A proline in a helix, lying near a tyrosine on a neighbouring strand, marked the site on this target, an RNase H type-1 domain-containing protein. The binder was an antibody Fv. Structures and changes in binding were all predicted, and none was measured.

Target sequence: MKVYTDGSGNGKVCYVTADGRVRIKEYENVTNNEAEYLAVLLAVKELKGNLDVYSDSQLVVQQLNRKWSIRKDRLRKYAEMIWKHCEHRRVRFYWIPREKNPAGKVLG

Starting binder: VH: QVQLQESGPELVKPGASVKISCKASGYTFTDGFISWVKQSNGKSLEWIGIILIAIGEPNYNQKFKGKATLTVDQASSTAYMQLNSLTSEDSAVYYCVRAALDGSGLDYWGQGTTLTVSS VL: DIVLTQSPSSIYASLGERVTLTCKASQDINGWFNWFQQKPGKSPKTLIYRASNLQDGVPSRFSGGGSGQDYSLTISSLEFEDIGIYYCLQQYDSPPTFGGGTRLEIK

Predicted starting complex, target first:
Amino acid sequence: MKVYTDGSGNGKVCYVTADGRVRIKEYENVTNNEAEYLAVLLAVKELKGNLDVYSDSQLVVQQLNRKWSIRKDRLRKYAEMIWKHCEHRRVRFYWIPREKNPAGKVLG
Amino acid sequence: QVQLQESGPELVKPGASVKISCKASGYTFTDGFISWVKQSNGKSLEWIGIILIAIGEPNYNQKFKGKATLTVDQASSTAYMQLNSLTSEDSAVYYCVRAALDGSGLDYWGQGTTLTVSS
Amino acid sequence: DIVLTQSPSSIYASLGERVTLTCKASQDINGWFNWFQQKPGKSPKTLIYRASNLQDGVPSRFSGGGSGQDYSLTISSLEFEDIGIYYCLQQYDSPPTFGGGTRLEIK
């Protein structure tokens, strides 16, 4: 299942699945990078089975694919939670340009 | 106001193909999905598939793979469903349905296209 | 595929009566659940999305509830315009599936 995620520094996060599911959630006191992570976490937490997760954040995608180190404690916590929800599943993380991310249209 | 205008009723012979159109107006077409639903005998509802308009890639109910082909033309704000190798079991009312990106799900239904497959 | 069971197939109720419709899923669907109304001769109309959220333009006498496998739609005071068939839909797993419908009639 393909799922598209987006997060904003105003605390709104969302995901959009290829089969028509859309979820929006708001968080207080989060940075842009934290919101992008929380969007992915929301998706892997709520959606079952194998996922191809698309984000327009290079930081999030590269850190979740273990290609970049995670130095910030809060981001590392989110990454660890995401990896835990991906146990016994095939979940892959892909980057897409902002202009091609339908989740970006959800948040404006 | 959001409007989905489907093509008119179809009477076709077994083995033929038909292409149903769904023209959207009153909103930004690329800001959503178009889903297709079959209603048989005025009651039974079946999900055929969906297409995320901005991406243009369809997702099908496996039951309808090979039967249905979903496409979009973003320039004309029109979605299409082609049904192949028609049999009498394909006689039904077919709806196109918008799913908005606001999380409200299937929110606007077309008028329906009645398909009758008769020998 | 996830099976949605709506029972009974028909409900007869009086004007002003509180009516509750039920839909049971064959597994936990975590609130990925909608209700639709189809009035005679009309296209379906969405009433409730994500189990409990009222769609814009739907009268406040409609409410949705439930979780896990068990979901309900309540009409607090039945009106004549509420006659029709009510369908449930799950979008928890692919393919999305509908219930068989419950016909609501006025006595």
């Amino acid at each position: 299942m393909k799922v598209y995620t987006d997060g904003s520094g105003n605390g709104k996060v969302c995901y959009v699945t290829a089969d028509g599911r859309v979820r929006i959630k708001e968080y207080e006191n989060v940075t842009n990078n934290e919101a992008e992570y929380l969007a992915v976490l929301l998706a892997v937490k709520e959606l079952k089975g194998n996922l191809d997760v698309y984000s327009d954040s290079q930081l999030v995608v590269q850190q979740l694919n273990r290609k970049w180190s995670i130095r910030k404690d809060r981001l590392r916590k989110y990454a660890e939670m995401i990896w835990k929800h991906c146990e016994h599943r095939r979940v892959r993380f892909y980057w897409i340009p902002r202009e091609k991310n339908p989740a970006g249209k959800v948040l404006g | 106001q959001v409007q989905l205008q489907e093509s008119g009723p179809e009477l076709v012979k077994p083995g033929a193909s038909v292409k149903i159109s769904c023209k959207a107006s009153g909103y930004t077409f690329t800001d959503g999905f178009i889903s297709w639903v079959k209603q048989s005998n005025g009651k039974s509802l079946e999900w055929i598939g969906i297409i995320l308009i901005a991406i243009g890639e369809p997702n099908y109910n496996q039951k309808f793979k090979g039967k249905a082909t979903l496409t979009v033309d973003q320039a004309s704000s029109t979605a299409y469903m082609q049904l192949n190798s028609l049999t009498s079991e394909d006689s039904a009312v077919y709806y196109c349905v918008r799913a908005a990106l606001d999380g409200s799900g299937l929110d606007y239904w077309g008028q329906g296209t009645t398909l009758t497959v008769s020998s | 595929d996830i099976v949605l069971t709506q029972s009974p197939s028909s409900i007869y109720a009086s004007l002003g009566e509180r009516v509750t419709l039920t839909c049971k899923a064959s597994q936990d669907i975590n609130g990925w659940f909608n209700w639709f109304q189809q009035k005679p001769g009309k296209s379906p109309k969405t009433l409730i999305y994500r189990a409990s959220n009222l769609q814009d333009g739907v009268p406040s006498r409609f409410s949705g509830g439930g979780s896990g496998q068990d979901y309900s739609l309540t009409i607090s005071s039945l009106e004549f315009e509420d006659i029709g068939i009510y369908y449930c839909l799950q979008q928890y797993d692919s393919p999305p599936t509908f219930g068989g419908g419950t016909r609501l009639e006025i006595k």

Numbering runs sequentially along each chain, without an antibody scheme. Binder residues are marked heavy or light, and unmarked ones belong to the target. Each variant was built on the baseline, the best design so far.

The first variant was heavy L52N with light R50S. Heavy Leu52 rested against Tyr4 and Pro102, while light Arg50 sat near the like-charged Arg23. The resulting complex was likely far looser than the baseline's. Heavy Asn52 only grazed its partners, nearby hydrophobic contacts disappeared, and light Ser50 held nothing. Losing nonpolar packing probably outweighed any relief of repulsion.

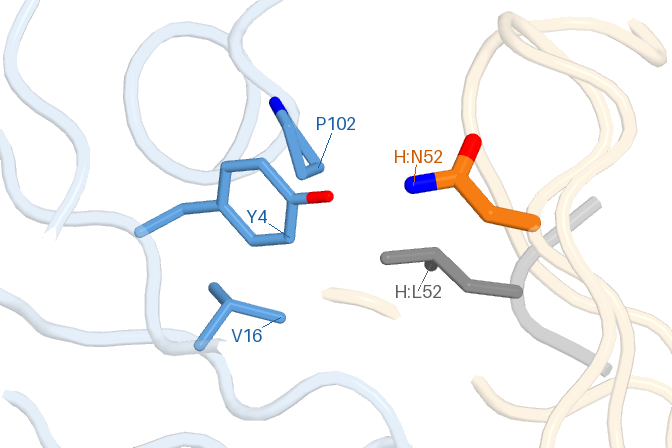
Heavy L52N beside Tyr4, Val16 and Pro102, with the old side chain gray, the new one orange and target residues blue. Only one of the repeated predictions is pictured each time, with dashes for its possible hydrogen bonds; only those that persist from model to model count as bonds in the text.

Heavy L101V came with light Q91D/Y92R. Heavy Leu101, in CDR-H3, lay against Val16 and Val106; light Gln91 brushed Arg21, and light Tyr92 hydrogen-bonded to it through the backbone. The set was predicted to weaken binding. The shorter valine no longer reached Val16, and light Arg92 kept the backbone bond but brought positive charge near Lys48. Either could have hurt.

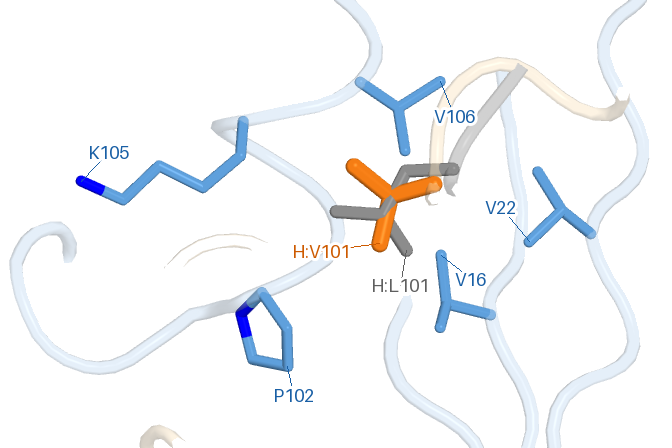
Heavy L101V with Val16 and Val106.

Heavy L101G/G103D changed the same leucine and a glycine that skimmed Val22. Affinity probably sank far below the baseline. No reliable pose emerged, leaving only an inference: removing a hydrophobic side chain and adding charge would suit these valines poorly.

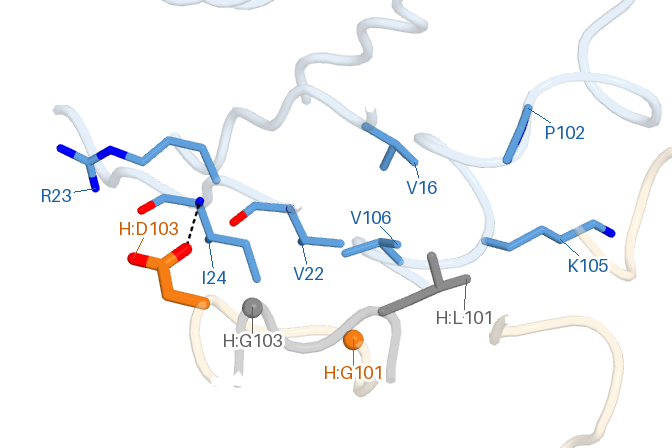
Heavy L101G/G103D with Val16, Val22 and Val106.

Next came heavy D31N/I50V/I55E with light Y92L. Heavy Asp31 formed a salt bridge with Lys105, heavy Ile50 contacted Asp19, heavy Ile55 covered Tyr4 and Pro102, and light Tyr92 bonded to Arg21. If these substitutions were made, binding would probably be about unchanged. Heavy Asn31 hydrogen-bonded to Lys105, heavy Val50 added Gly20, and heavy Glu55 traded packing for a salt bridge with Lys2. Light Leu92 kept the backbone bond. Gains and losses may have cancelled.

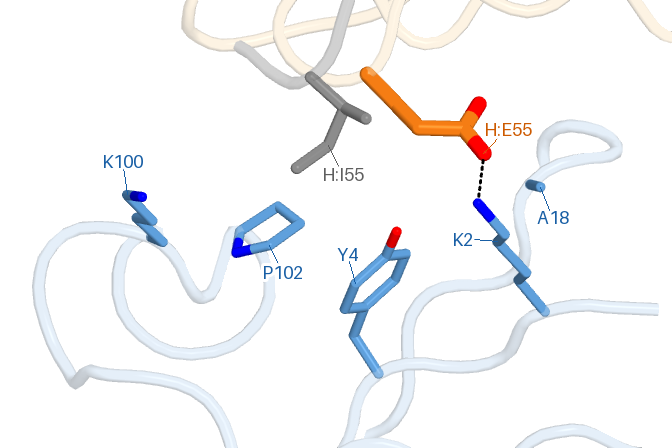
Heavy I55E with Lys2, Tyr4 and Pro102.

Heavy L52F/I55F/E57Q with light W32D replaced both residues over Tyr4 and Pro102, the glutamate paired with Lys2, and the tryptophan against Arg21. The modelled complex was much looser. The binder took a different pose, with heavy Phe52 on Val22 and light Asp32 at Met1. The bulkier rings may not have fitted, but several original contacts were disturbed at once.

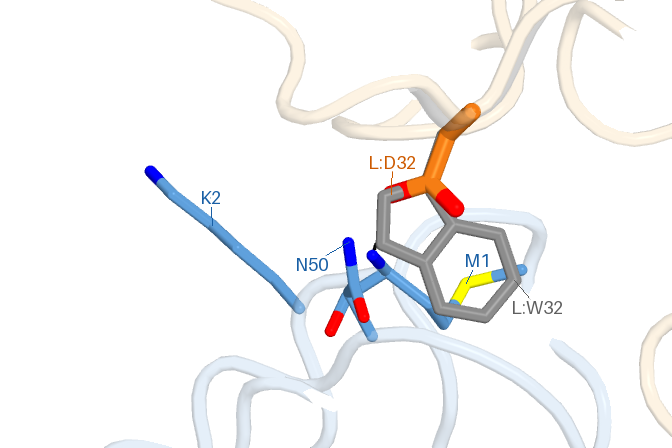
Light W32D near Met1 and Lys2, with the old binder laid onto the new pose.

In heavy F33L/G103I, the phenylalanine had lain on Val16 and Gly20, and the glycine had skimmed Val22. Computation predicted greatly weakened binding and gave no trustworthy pose. A flat ring may fit over Gly20 better than leucine does, or heavy position 103 may lack room for a side chain.

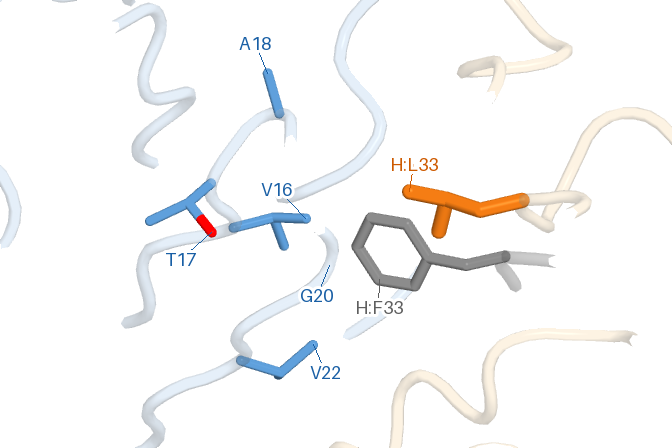
Heavy F33L with Val16, Gly20 and Val22.

Heavy I50H with light W32D/Y92H altered the isoleucine against Asp19 and two aromatic residues at Arg21. Predicted affinity fell far below the baseline. Without a dependable pose, the contacts offered no explanation, although light W32D had now appeared in two poor variants.

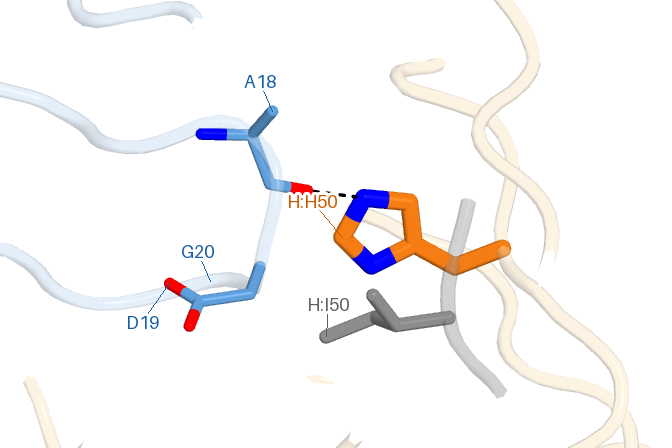
Heavy I50H with Ala18, Asp19 and Gly20.

Heavy F33Y with light Q91M revisited the ring on Val16 and Gly20 and the glutamine near Arg21. With this pair, binding would probably be improved, and it became the baseline. Heavy Tyr33 preserved the packing and added a hydrogen bond to the Thr17 backbone, whereas light Met91 made only glancing contacts. The hydroxyl was the likelier contributor, though it was not tested alone.

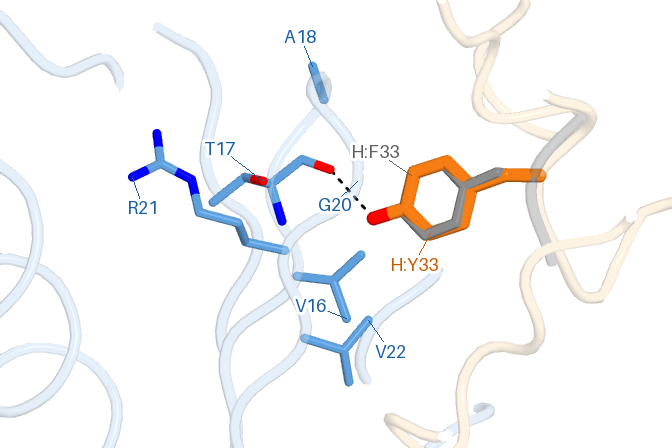
Heavy F33Y with Val16, Thr17 and Gly20.

Heavy L52M/N59L was combined with light Y92T. Heavy Leu52 sat on Tyr4 and Pro102, heavy Asn59 hydrogen-bonded to the Ala18 backbone, and light Tyr92 now made its backbone bond to Arg23. This complex was likely far looser than the baseline's. Methionine kept the leucine's partners and light Thr92 bonded to Arg21, but heavy Leu59 could not supply the bond to Ala18. Heavy Tyr33 and heavy Leu101 also lost Val16, suggesting a poorer overall fit.

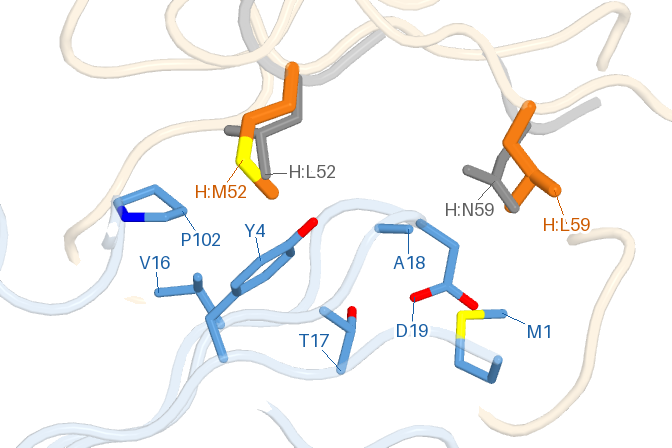
Heavy L52M/N59L with Tyr4, Ala18, Asp19 and Pro102.

Heavy D31Y/I55V with light P96Q changed the aspartate paired with Lys105, the isoleucine on Tyr4 and Pro102, and a proline with no lasting contact. The combination was predicted to leave binding about the same. Heavy Tyr31 lay against Lys105, heavy Val55 retained both partners, and light Gln96 grazed Asp19 and Gly20. The salt bridge appeared replaceable.

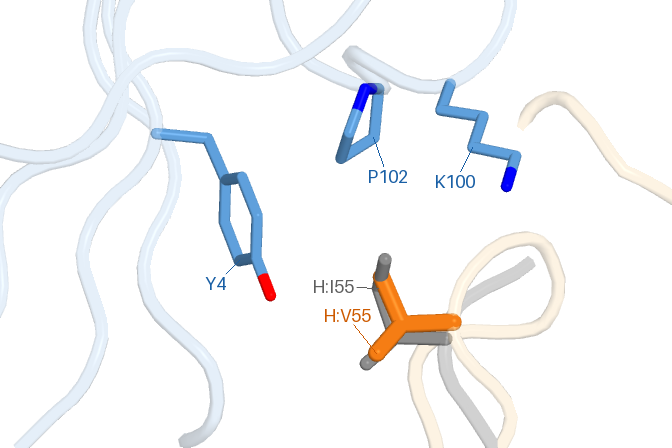
Heavy I55V with Tyr4 and Pro102.

Heavy L52I with light S94D concerned the leucine on Tyr4 and Pro102 and a serine just reaching Asp19. Affinity probably dropped far below the baseline, and no convincing pose was found. Isoleucine branches nearer the backbone and may have fitted badly, while the new aspartate may have repelled Asp19.

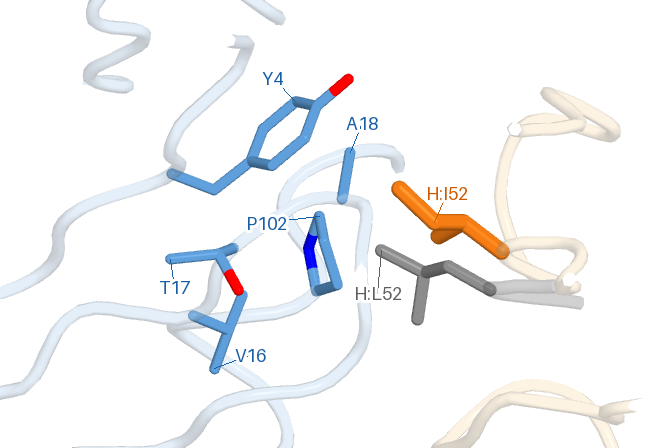
Heavy L52I with Tyr4, Val16 and Pro102.

Heavy D31Y/A54L with light P96Q again replaced the aspartate at Lys105 and the unengaged proline, along with an alanine lacking steady contact. If these were made, binding would probably improve, so all were carried forward. Heavy Leu54 reached Lys100 and Pro102, and light Gln96 hydrogen-bonded to the Asp19 backbone. Since the other two substitutions had been neutral alongside heavy I55V, the leucine's added packing was the most plausible cause.

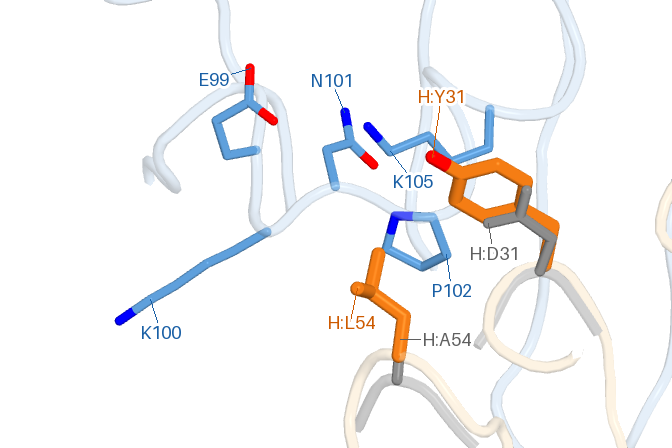
Heavy D31Y/A54L with Lys100, Pro102 and Lys105.

Heavy Y31K/I55V/D102N came with light Q55A. The tyrosine lay on Lys105, the isoleucine on Tyr4 and Pro102, and the aspartate brushed Val22 and Ile24; the glutamine had no steady partner. The complex was likely tighter, and this variant became the baseline. Contacts were essentially unchanged and did not explain the gain, though removing charge beside hydrophobic residues may have helped.

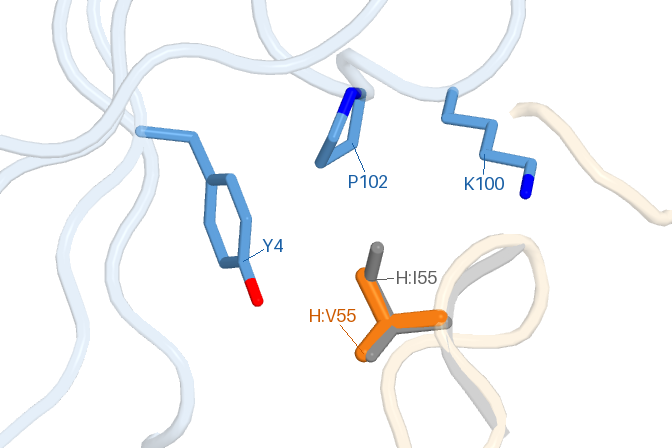
Heavy I55V with Tyr4, Lys100 and Pro102.

Heavy V55F/N102S with light W32E altered the valine on Tyr4 and Pro102, the asparagine near Val22 and Ile24, and the tryptophan on Arg21. Binding was predicted to weaken greatly. Heavy Phe55 gained Lys100, but heavy Leu52 lost Val16 and Pro102, perhaps through crowding. Light Glu32 found no stable partner, so an opposite charge apparently could not replace a ring lying against the arginine.

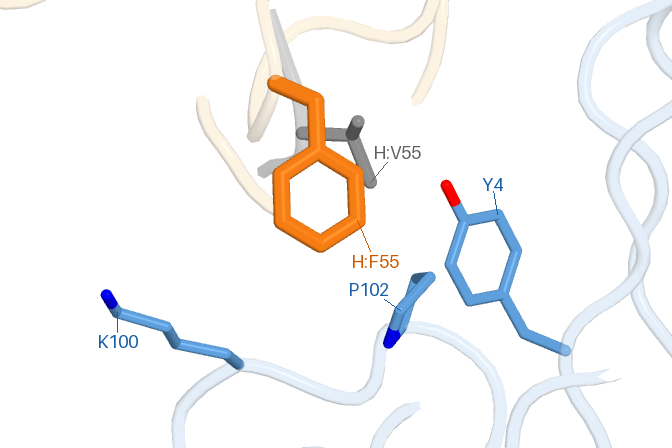
Heavy V55F with Tyr4, Lys100 and Pro102.

Heavy A100E came with light R50Q/Y92P/S94T. The alanine, arginine and serine grazed Val22, Arg23 and Asp19 respectively, and the tyrosine made its backbone bond to Arg21. Affinity probably fell below the baseline. Light Thr94 hydrogen-bonded to Asp19, but heavy Glu100 and light Gln50 held nothing. Light Pro92, which has no backbone NH and restricts the loop, lost the Arg21 bond, a plausible cost.

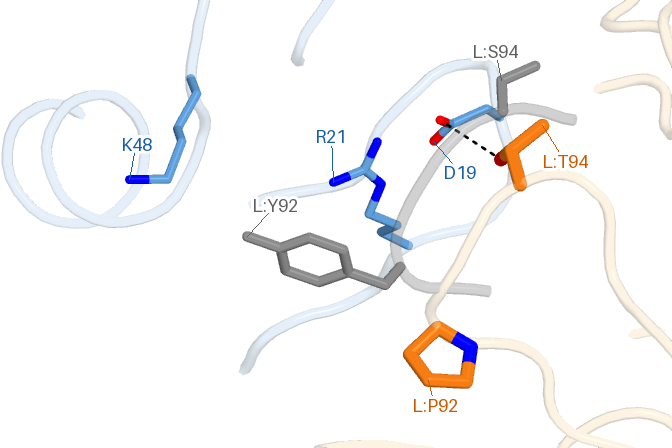
Light Y92P/S94T with Asp19 and Arg21.

The best design carried heavy D31K/F33Y/A54L/I55V/D102N and light Q55A/Q91M/P96Q, and was predicted to bind far better than the start.

Final binder: VH: QVQLQESGPELVKPGASVKISCKASGYTFTKGYISWVKQSNGKSLEWIGIILILVGEPNYNQKFKGKATLTVDQASSTAYMQLNSLTSEDSAVYYCVRAALNGSGLDYWGQGTTLTVSS VL: DIVLTQSPSSIYASLGERVTLTCKASQDINGWFNWFQQKPGKSPKTLIYRASNLADGVPSRFSGGGSGQDYSLTISSLEFEDIGIYYCLQMYDSPQTFGGGTRLEIK

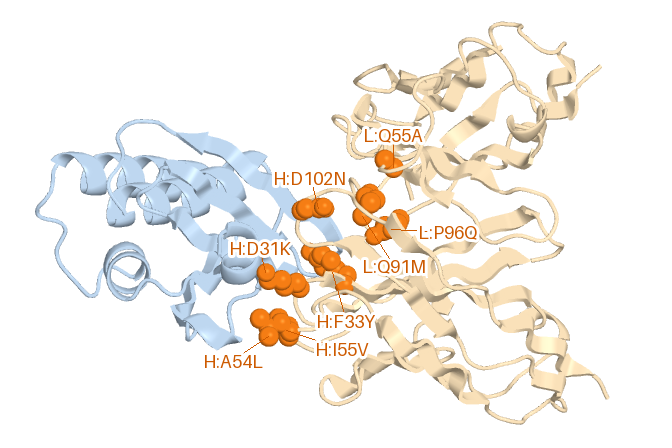
The final complex, with the target pale blue, the binder pale orange and side chains differing from the start as orange spheres.

The predictions favored aliphatic side chains over the patch formed by Tyr4, Val16, Pro102 and Val106: leucine at heavy 52, 54 and 101, and a compact valine at heavy 55. Around it they favored heavy Tyr33 and light Gln96 bonding to the target backbone at Thr17 and Asp19, heavy Glu57 paired with Lys2, and light Trp32 and the light 92 backbone engaging Arg21. Heavy 31 tolerated varied side chains and needed no salt bridge.

Because substitutions came in groups, the cautions are inferences. The predictions disfavored replacing heavy Leu52, shortening heavy Leu101, enlarging heavy Gly103, and placing phenylalanine at heavy 55, an acid at light 32 or proline at light 92.